Mutations at the interface of a minibinder and a phage connector protein

The target is the phage gp6-like head-tail connector protein.

Target sequence: MLEKIKLALRIDDDSLDEEIQDSIDAAKADLKLSGVVESKIVETDPLIIRAIKTFCKCEFSTDDKESERYKDSYEMIKNHLTLSIDYTTEVTL

Starting minibinder sequence: GNDEIRRRFPQAIEFFTENGVPEDLALAAARGDARRADRLVEGYSEEDRERVKRAAEKYLLENINFSSADEEEYAIKRALGIRRALERLAAQ

The predicted pose of the binder on its target:
Amino acid sequence: MLEKIKLALRIDDDSLDEEIQDSIDAAKADLKLSGVVESKIVETDPLIIRAIKTFCKCEFSTDDKESERYKDSYEMIKNHLTLSIDYTTEVTL
Amino acid sequence: GNDEIRRRFPQAIEFFTENGVPEDLALAAARGDARRADRLVEGYSEEDRERVKRAAEKYLLENINFSSADEEEYAIKRALGIRRALERLAAQ
């Protein structure tokens, strides 16, 4: 996950690895608090990857207008996940 | 119109066009026009449904970055709108 997020942020050194990992963990915690079950917050799921990436772009943006757009984008993805039974139940049927 | 949208979101429009998403579906998805999106995908062949599904998933899965946050938001609207329409169809 960390390397995918670094690529999305256009960061190619290790100086921010701890801060980025903290942001990844914060995104996962926010999804869980919003109703996405922990067993479905998997780093190979495309929608989870995009949600975390968008969350991190919001946190690392230095432009308030860009940060607001990434926040809106994250909220759209999160709302999609929380309305899906695939992401809000422990068992995939 | 379409020309104005093309000027505002050229990277997102080019991405979905190059991946075979018809413009009318892409616009309905981006506007949240669920009824129009549903009617369009109901008329698609199984092959066409799979093609547009793959295009939406390609954007969401791959580490694709556009030059502006507004354009990425527009692309996410298109991708999620397409995905939602196909999910509703499968749930019938």
């Amino acid at each position: 996950m960390l390397e995918k997020i670094k690529l999305a942020l256009r960061i190619d050194d290790d100086s921010l690895d701890e801060e980025i990992q903290d942001s990844i963990d914060a995104a996962k915690a926010d999804l869980k608090l919003s109703g996405v079950v922990e067993s479905k917050i998997v780093e190979t799921d495309p929608l989870i990857i995009r949600a975390i990436k968008t969350f991190c772009k919001c946190e690392f943006s230095t432009d308030d207008k860009e940060s607001e757009r990434y926040k809106d984008s994250y909220e759209m993805i999160k709302n999609h996940l929380t309305l899906s039974i695939d992401y809000t139940t422990e068992v995939t049927l | 119109g379409n020309d104005e949208i093309r000027r505002r979101f050229p990277q997102a429009i080019e991405f979905f066009t190059e991946n075979g998403v018809p413009e009318d579906l892409a616009l309905a998805a981006a506007r949240g026009d669920a009824r129009r999106a549903d009617r369009l995908v109901e008329g698609y062949s199984e092959e066409d449904r799979e093609r547009v599904k793959r295009a939406a998933e390609k954007y969401l899965l791959e580490n694709i970055n556009f030059s502006s946050a507004d354009e990425e938001e527009y692309a996410i609207k298109r991708a999620l709108g397409i995905r939602r329409a196909l999910e509703r169809l499968a749930a019938q």

All structures and binding changes described here are computed from predicted interfaces rather than measured.

The first mutant, L60Y/N65M, comes out far behind the starting design in the prediction. Binder Leu60 originally rests against target Leu47 and Arg50, and binder Asn65, in the following loop, hydrogen-bonds to target Lys57. The mutant cannot be placed reliably on the target, so there are no new contacts to interpret, and the starting design remains the incumbent.

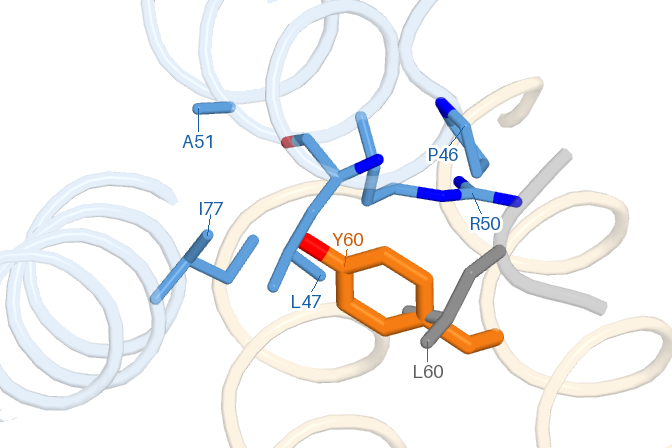
L60Y on the earlier design's pose near target Leu47 and Arg50, with the old side chain gray, the new one orange and target residues blue. Here and below, any dashes link polar atoms that lie close in one sampled model; the discussion ignores those that don't recur across predictions.

With N65P alone, predicted affinity decreases sharply, and again no dependable binding mode emerges. Proline cannot make the asparagine's hydrogen bond to target Lys57 and also restricts the backbone, either of which may matter for the loop as it sits in this design.

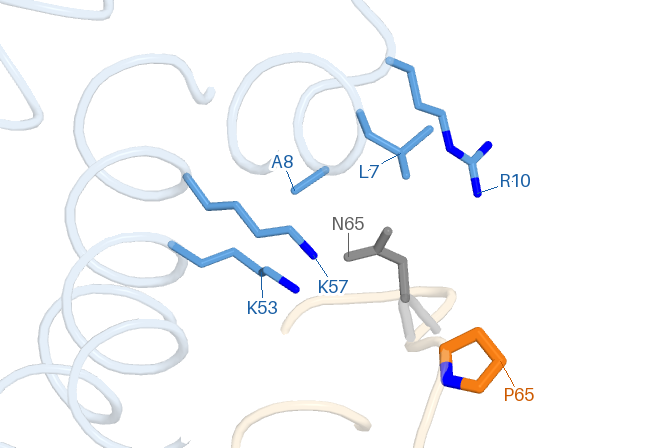
N65P with target Leu7, Ala8, Arg10, Lys53 and Lys57.

E73V/I76Y makes the modelled interaction much weaker. In helix 6 of the binder, valine gives up Glu73's salt bridge to target Arg69, and a bulky ring replaces Ile76 where it meets target Ile77. Either could be disruptive, but the mutant's placement is too uncertain to say.

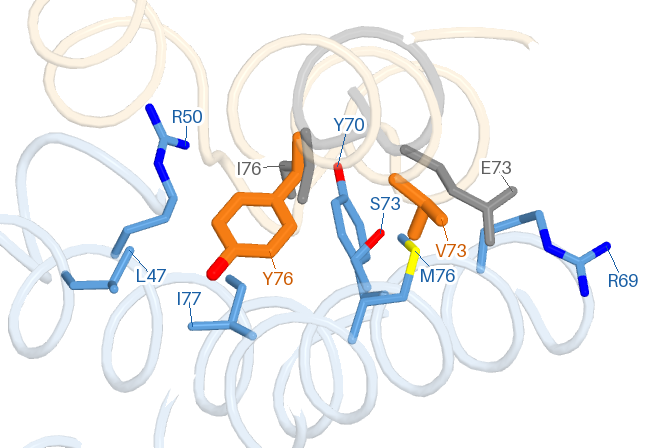
E73V/I76Y on the earlier design's pose, near target Arg69, Met76 and Ile77.

For E73P/E87R, the modelled interface deteriorates badly. Binder Glu87 only grazes target His80, whereas proline at binder position 73 removes the bridge to target Arg69 and probably strains helix 6. That makes proline the likelier culprit, though the mutations are not separated and no convincing complex forms.

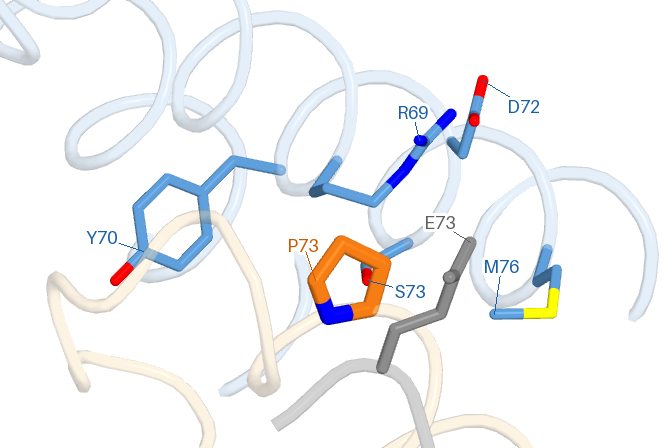
E73P on the earlier design's pose, beside target Arg69, Asp72 and Met76.

With R84E, predicted affinity increases greatly. Binder Arg84, in helix 6, simply lies against target His80; glutamate keeps that packing and adds a hydrogen bond, plausibly because a carboxylate is a good acceptor for an imidazole NH. The interface also shifts elsewhere. Binder Lys53 pairs with target Asp86, and binder Glu57 and Phe66 reach target Pro46 and Arg50, respectively, while binder Tyr59 leaves Arg50 and binder Asn63 loses its bond to target Lys53. This mutant becomes the incumbent.

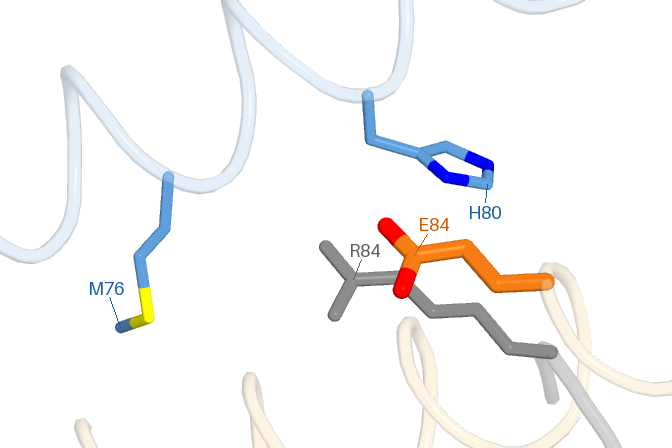
R84E with target Met76 and His80.

K53R/D70E falls far behind the new incumbent in the prediction. Both mutations preserve charge, yet each loses a salt bridge. Binder Arg53, in helix 5, no longer holds target Asp86, and binder Glu70, in helix 6, merely leans on target Arg69 where aspartate paired with it. Side-chain geometry seems to matter, although the loss cannot be divided between the two sites.

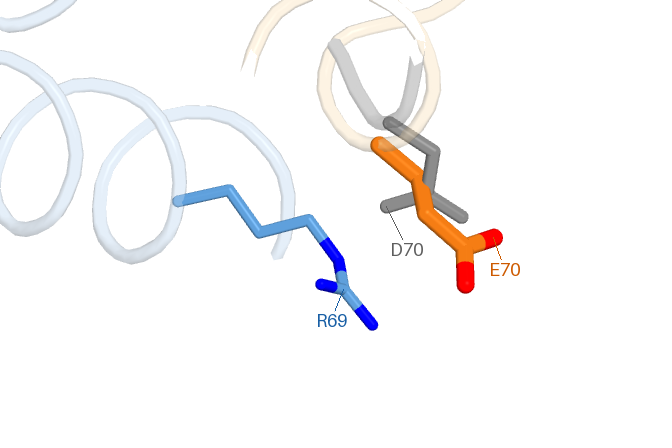
D70E beside target Arg69.

For Y59M/E73H, the modelled interaction gets stronger. Binder His73 trades the salt bridge for packing against target Arg69, Asp72 and Met76 and a hydrogen bond to target Ser73; a largely neutral ring may also be a better neighbour for the acidic Asp72. In helix 5, binder Met59 makes a backbone hydrogen bond to target Arg50 where tyrosine had no lasting contact, and the backbone of binder Leu61 gains one to target Lys53. The credit belongs to the pair, and both are carried forward.

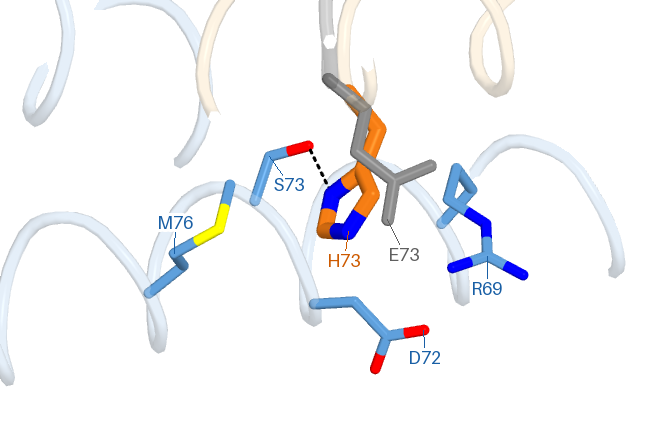
E73H among target Arg69, Asp72, Ser73 and Met76.

E72V/I76V decreases predicted affinity steeply. In the incumbent's helix 6, Glu72 forms salt bridges with target Arg50 and Lys57, and Ile76 fits against target Arg50, Met76 and Ile77. The valines remove the charge at one site and shorten the hydrophobic side chain at the other, which may be why the mutant finds no trustworthy position on the target.

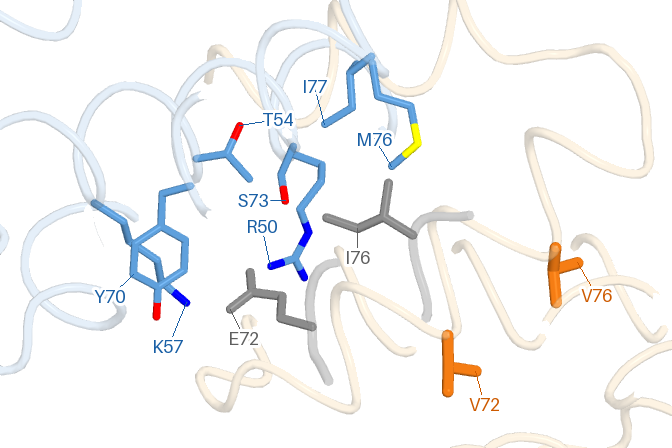
E72V/I76V on the earlier design's pose, near target Arg50, Lys57, Met76 and Ile77.

With L60I/E87N, the modelled interface deteriorates severely. Binder Ile60 keeps leucine's contacts with target Pro46, Leu47 and Arg50, and binder Asn87 stays at the fringe of target His80. Nearby, however, binder Leu61 loses its backbone bond to target Lys53 and binder Asn63 comes off target Ala8. A beta-branched residue might nudge the end of helix 5, but the contacts at the mutated sites do not explain the drop.

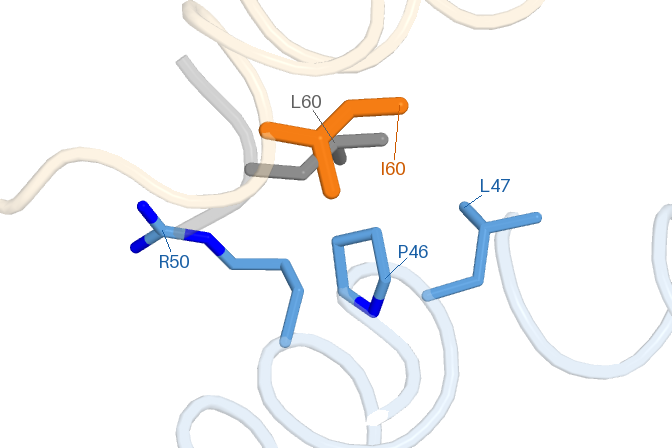
L60I with target Pro46, Leu47 and Arg50.

A69R leaves the modelled interaction far weaker. Binder Ala69, in helix 6, nestles against target Glu66, Arg69 and Tyr70. Arginine retains those neighbours and even hydrogen-bonds to Tyr70, but it brings positive charge close to target Lys57. Repulsion, perhaps with crowding, apparently outweighs the added bond.

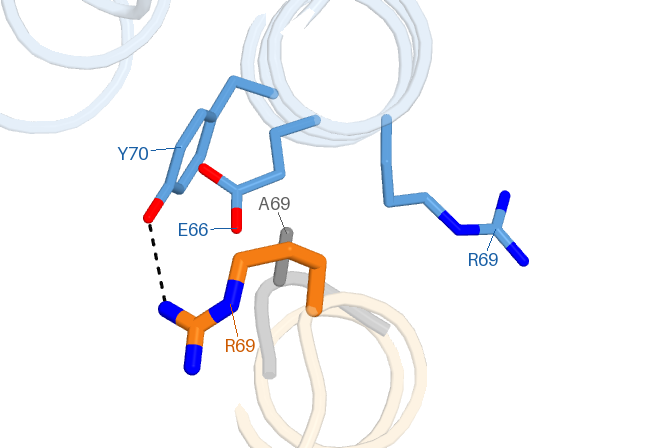
A69R with target Glu66, Arg69 and Tyr70.

N65P, made this time on the current incumbent, leaves predicted affinity about the same. Binder Asn65 now hydrogen-bonds to target Arg10 instead of Lys57, and proline gives that up without a stable replacement. The Arg10 bond seems dispensable, and the contrast with the earlier N65P suggests that the loop's tolerance depends on the rest of the interface. The incumbent keeps its asparagine.

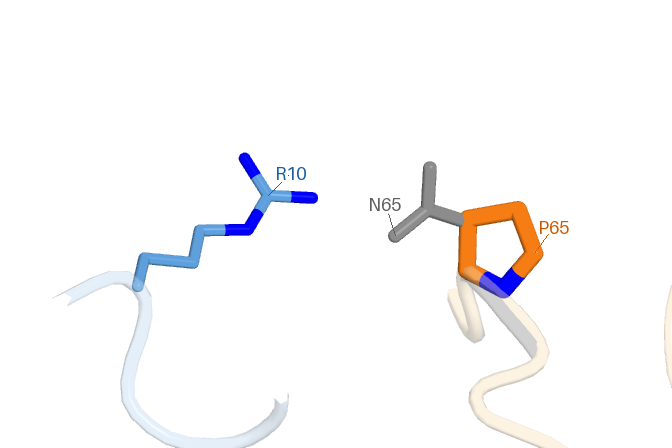
N65P beside target Arg10.

The N63F/E84Y mutant comes out a long way behind in the prediction. In the binder loop, Asn63 touches target Ala8 and hydrogen-bonds to target Lys53; phenylalanine does neither, and the backbone bonds from binder Met59 and Leu61 to the target also go. Binder Tyr84 still packs and hydrogen-bonds with target His80. The contacts therefore point toward the loop, without clearing the tyrosine.

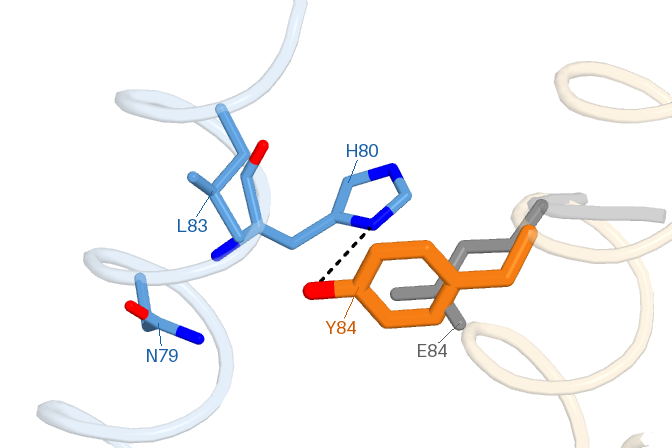
E84Y with target Asn79, His80 and Leu83.

L80K brings a large decrease in predicted affinity. From helix 6, binder Leu80 covers target Met76, Ile77 and His80, whereas lysine keeps only Met76, and binder Leu61 again loses its backbone bond. A charged tip is probably a poor match for this mostly nonpolar patch, where it would have to shed water without a compensating partner.

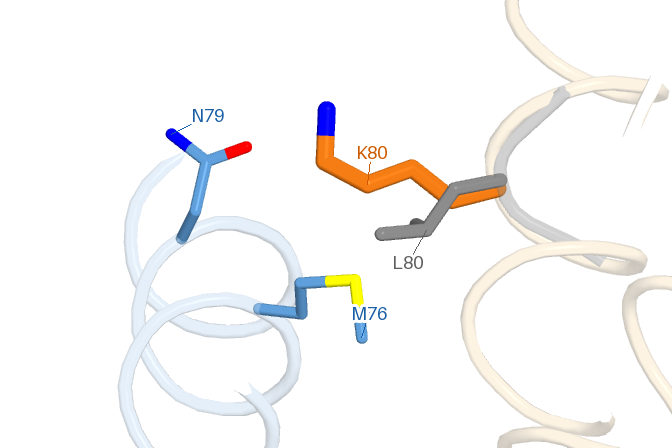
L80K near target Met76 and Asn79, with the old binder laid onto the new pose.

With L60Y/E72Q, the modelled interaction gets much weaker. Binder Tyr60 still lies on target Pro46, Leu47 and Arg50 but lacks leucine's backbone bond to Arg50. Binder Gln72 hydrogen-bonds to target Thr54 and touches target Tyr70, in place of the salt bridges to target Arg50 and Lys57. Losing the charge is a plausible cause, as in E72V/I76V, but both mutants carry a second mutation.

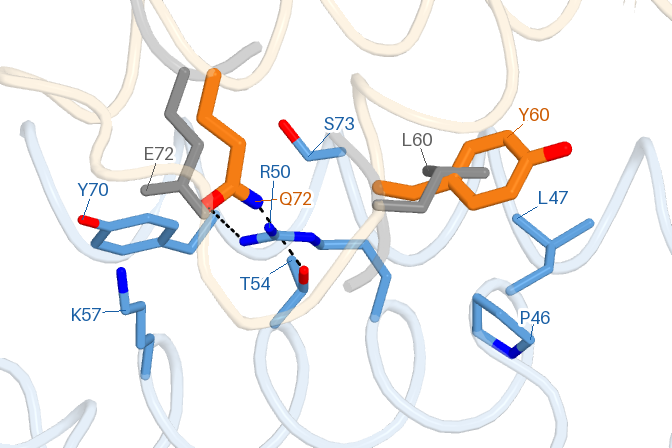
L60Y/E72Q with target Pro46, Leu47, Arg50, Thr54, Lys57 and Tyr70.

For M59Q, the modelled interface deteriorates sharply. Binder Gln59 only brushes target Arg50, losing methionine's backbone bond, and the adjoining stretch loosens too: binder Leu61 and Glu62 lose their backbone bonds to target Lys53 and Arg50, and binder Asn63 leaves target Ala8. Since glutamine has the same backbone atoms, methionine presumably helps indirectly, by positioning the end of helix 5.

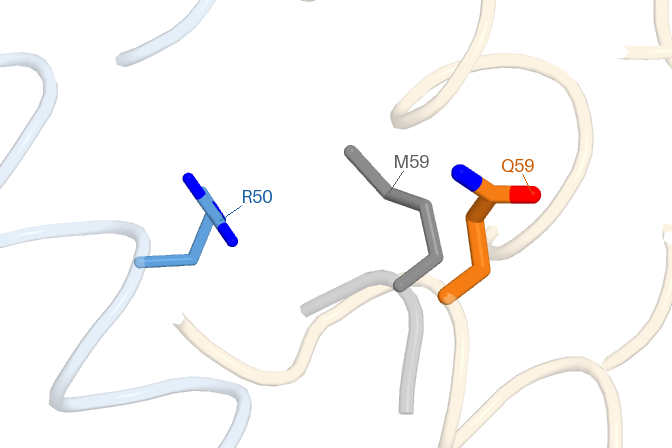
M59Q beside target Arg50.

I76Q comes out behind the incumbent in the prediction. Binder Gln76 still reaches target Arg50 and Ile77 and adds a hydrogen bond to the backbone of target Ser73, but it drops isoleucine's contact with target Met76. The polar bond seems to repay only part of the lost hydrophobic packing.

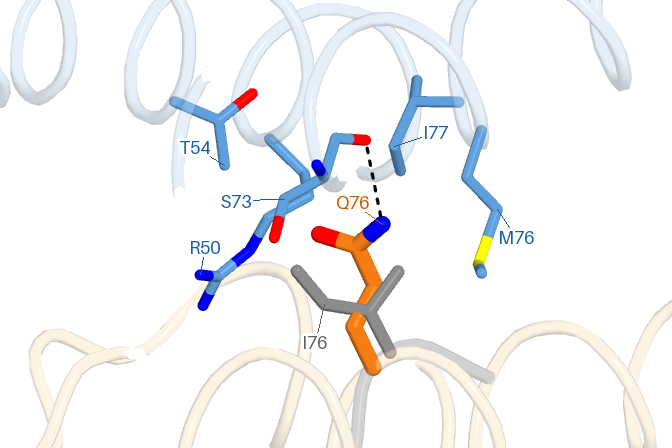
I76Q with target Arg50, Ser73, Met76 and Ile77.

With N65P/R83L, the modelled interface improves. Binder Pro65 only skims target Arg10, to which asparagine was bonded, and binder Leu83, in helix 6, makes less contact with target Leu47 than arginine did, so the contacts offer no clear explanation. Because N65P alone is neutral on the same incumbent, the gain likely comes from R83L, by itself or together with the proline. Both mutations pass into the incumbent.

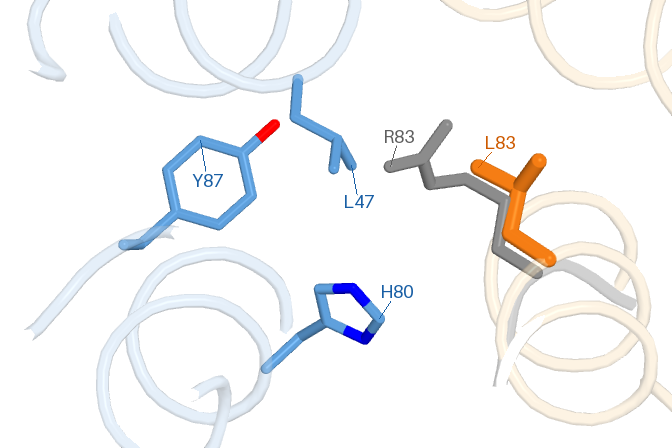
R83L with target Leu47, His80 and Tyr87.

E62V comes out about level in the prediction and is not kept. This binder loop residue hydrogen-bonds to target Arg50 through its backbone, and valine does so too, which suggests that the glutamate side chain contributes little.

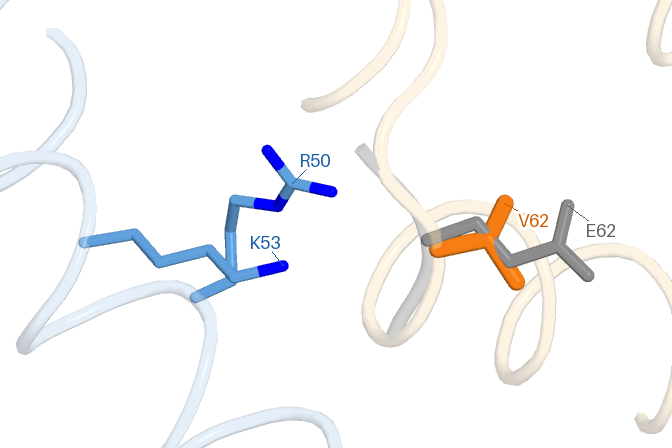
E62V near target Arg50 and Lys53.

With D48E, predicted affinity is essentially unchanged. Neither acid at this position in binder helix 5 makes a persistent contact with the target, so the extra methylene presumably has little to affect, and the incumbent stands.

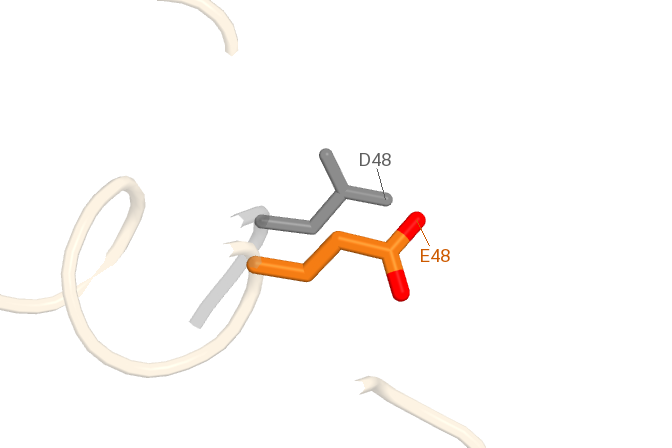
D48E, with no target residue close enough to be drawn.

The best design of the series carries Y59M/N65P/E73H/R83L/R84E. It comes out far ahead of the starting design in the prediction, and its interface is modelled with confidence.

Final sequence: GNDEIRRRFPQAIEFFTENGVPEDLALAAARGDARRADRLVEGYSEEDRERVKRAAEKMLLENIPFSSADEEHYAIKRALGILEALERLAAQ

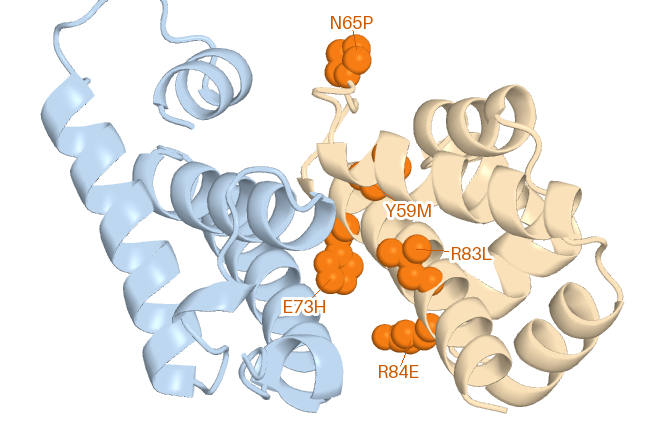
The whole final complex, with the target pale blue, the binder pale orange and the side chains that differ from the start as orange spheres.

Against this target, the predictions favor a binder helix that combines hydrophobic packing with well-placed polar groups. Binder Ile76 and Leu80 cover target Met76 and Ile77, and aliphatic side chains fare best at both. Around them, the preferred binder residues are a small Ala69 against target Glu66, Arg69 and Tyr70, and Glu84 hydrogen-bonded to target His80. Evidence from double mutants also supports binder Glu72 between target Arg50 and Lys57, binder Asp70 paired with target Arg69, and binder His73 bonded to target Ser73. Leucine is favored over arginine at binder position 83, at least alongside Pro65, despite making little contact.

The other part of the modelled interface is the end of binder helix 5 and its loop, where residues 59 to 62 offer their backbone to target Arg50 and Lys53. Here the predictions favor methionine at 59 and, less certainly, binder Leu60 on target Pro46 and Leu47 and binder Asn63 bonded to target Lys53. Binder positions 48 and 62 tolerate the substitutions tried, while proline at 65 depends on the background.

The predictions argue against positive charge at binder positions 69, 80 and 84, polar side chains over the target's hydrophobic patch, and changes that loosen the backbone bonds to target Arg50 and Lys53. They favor an added hydrogen bond when the surrounding packing and charge pairing stay intact.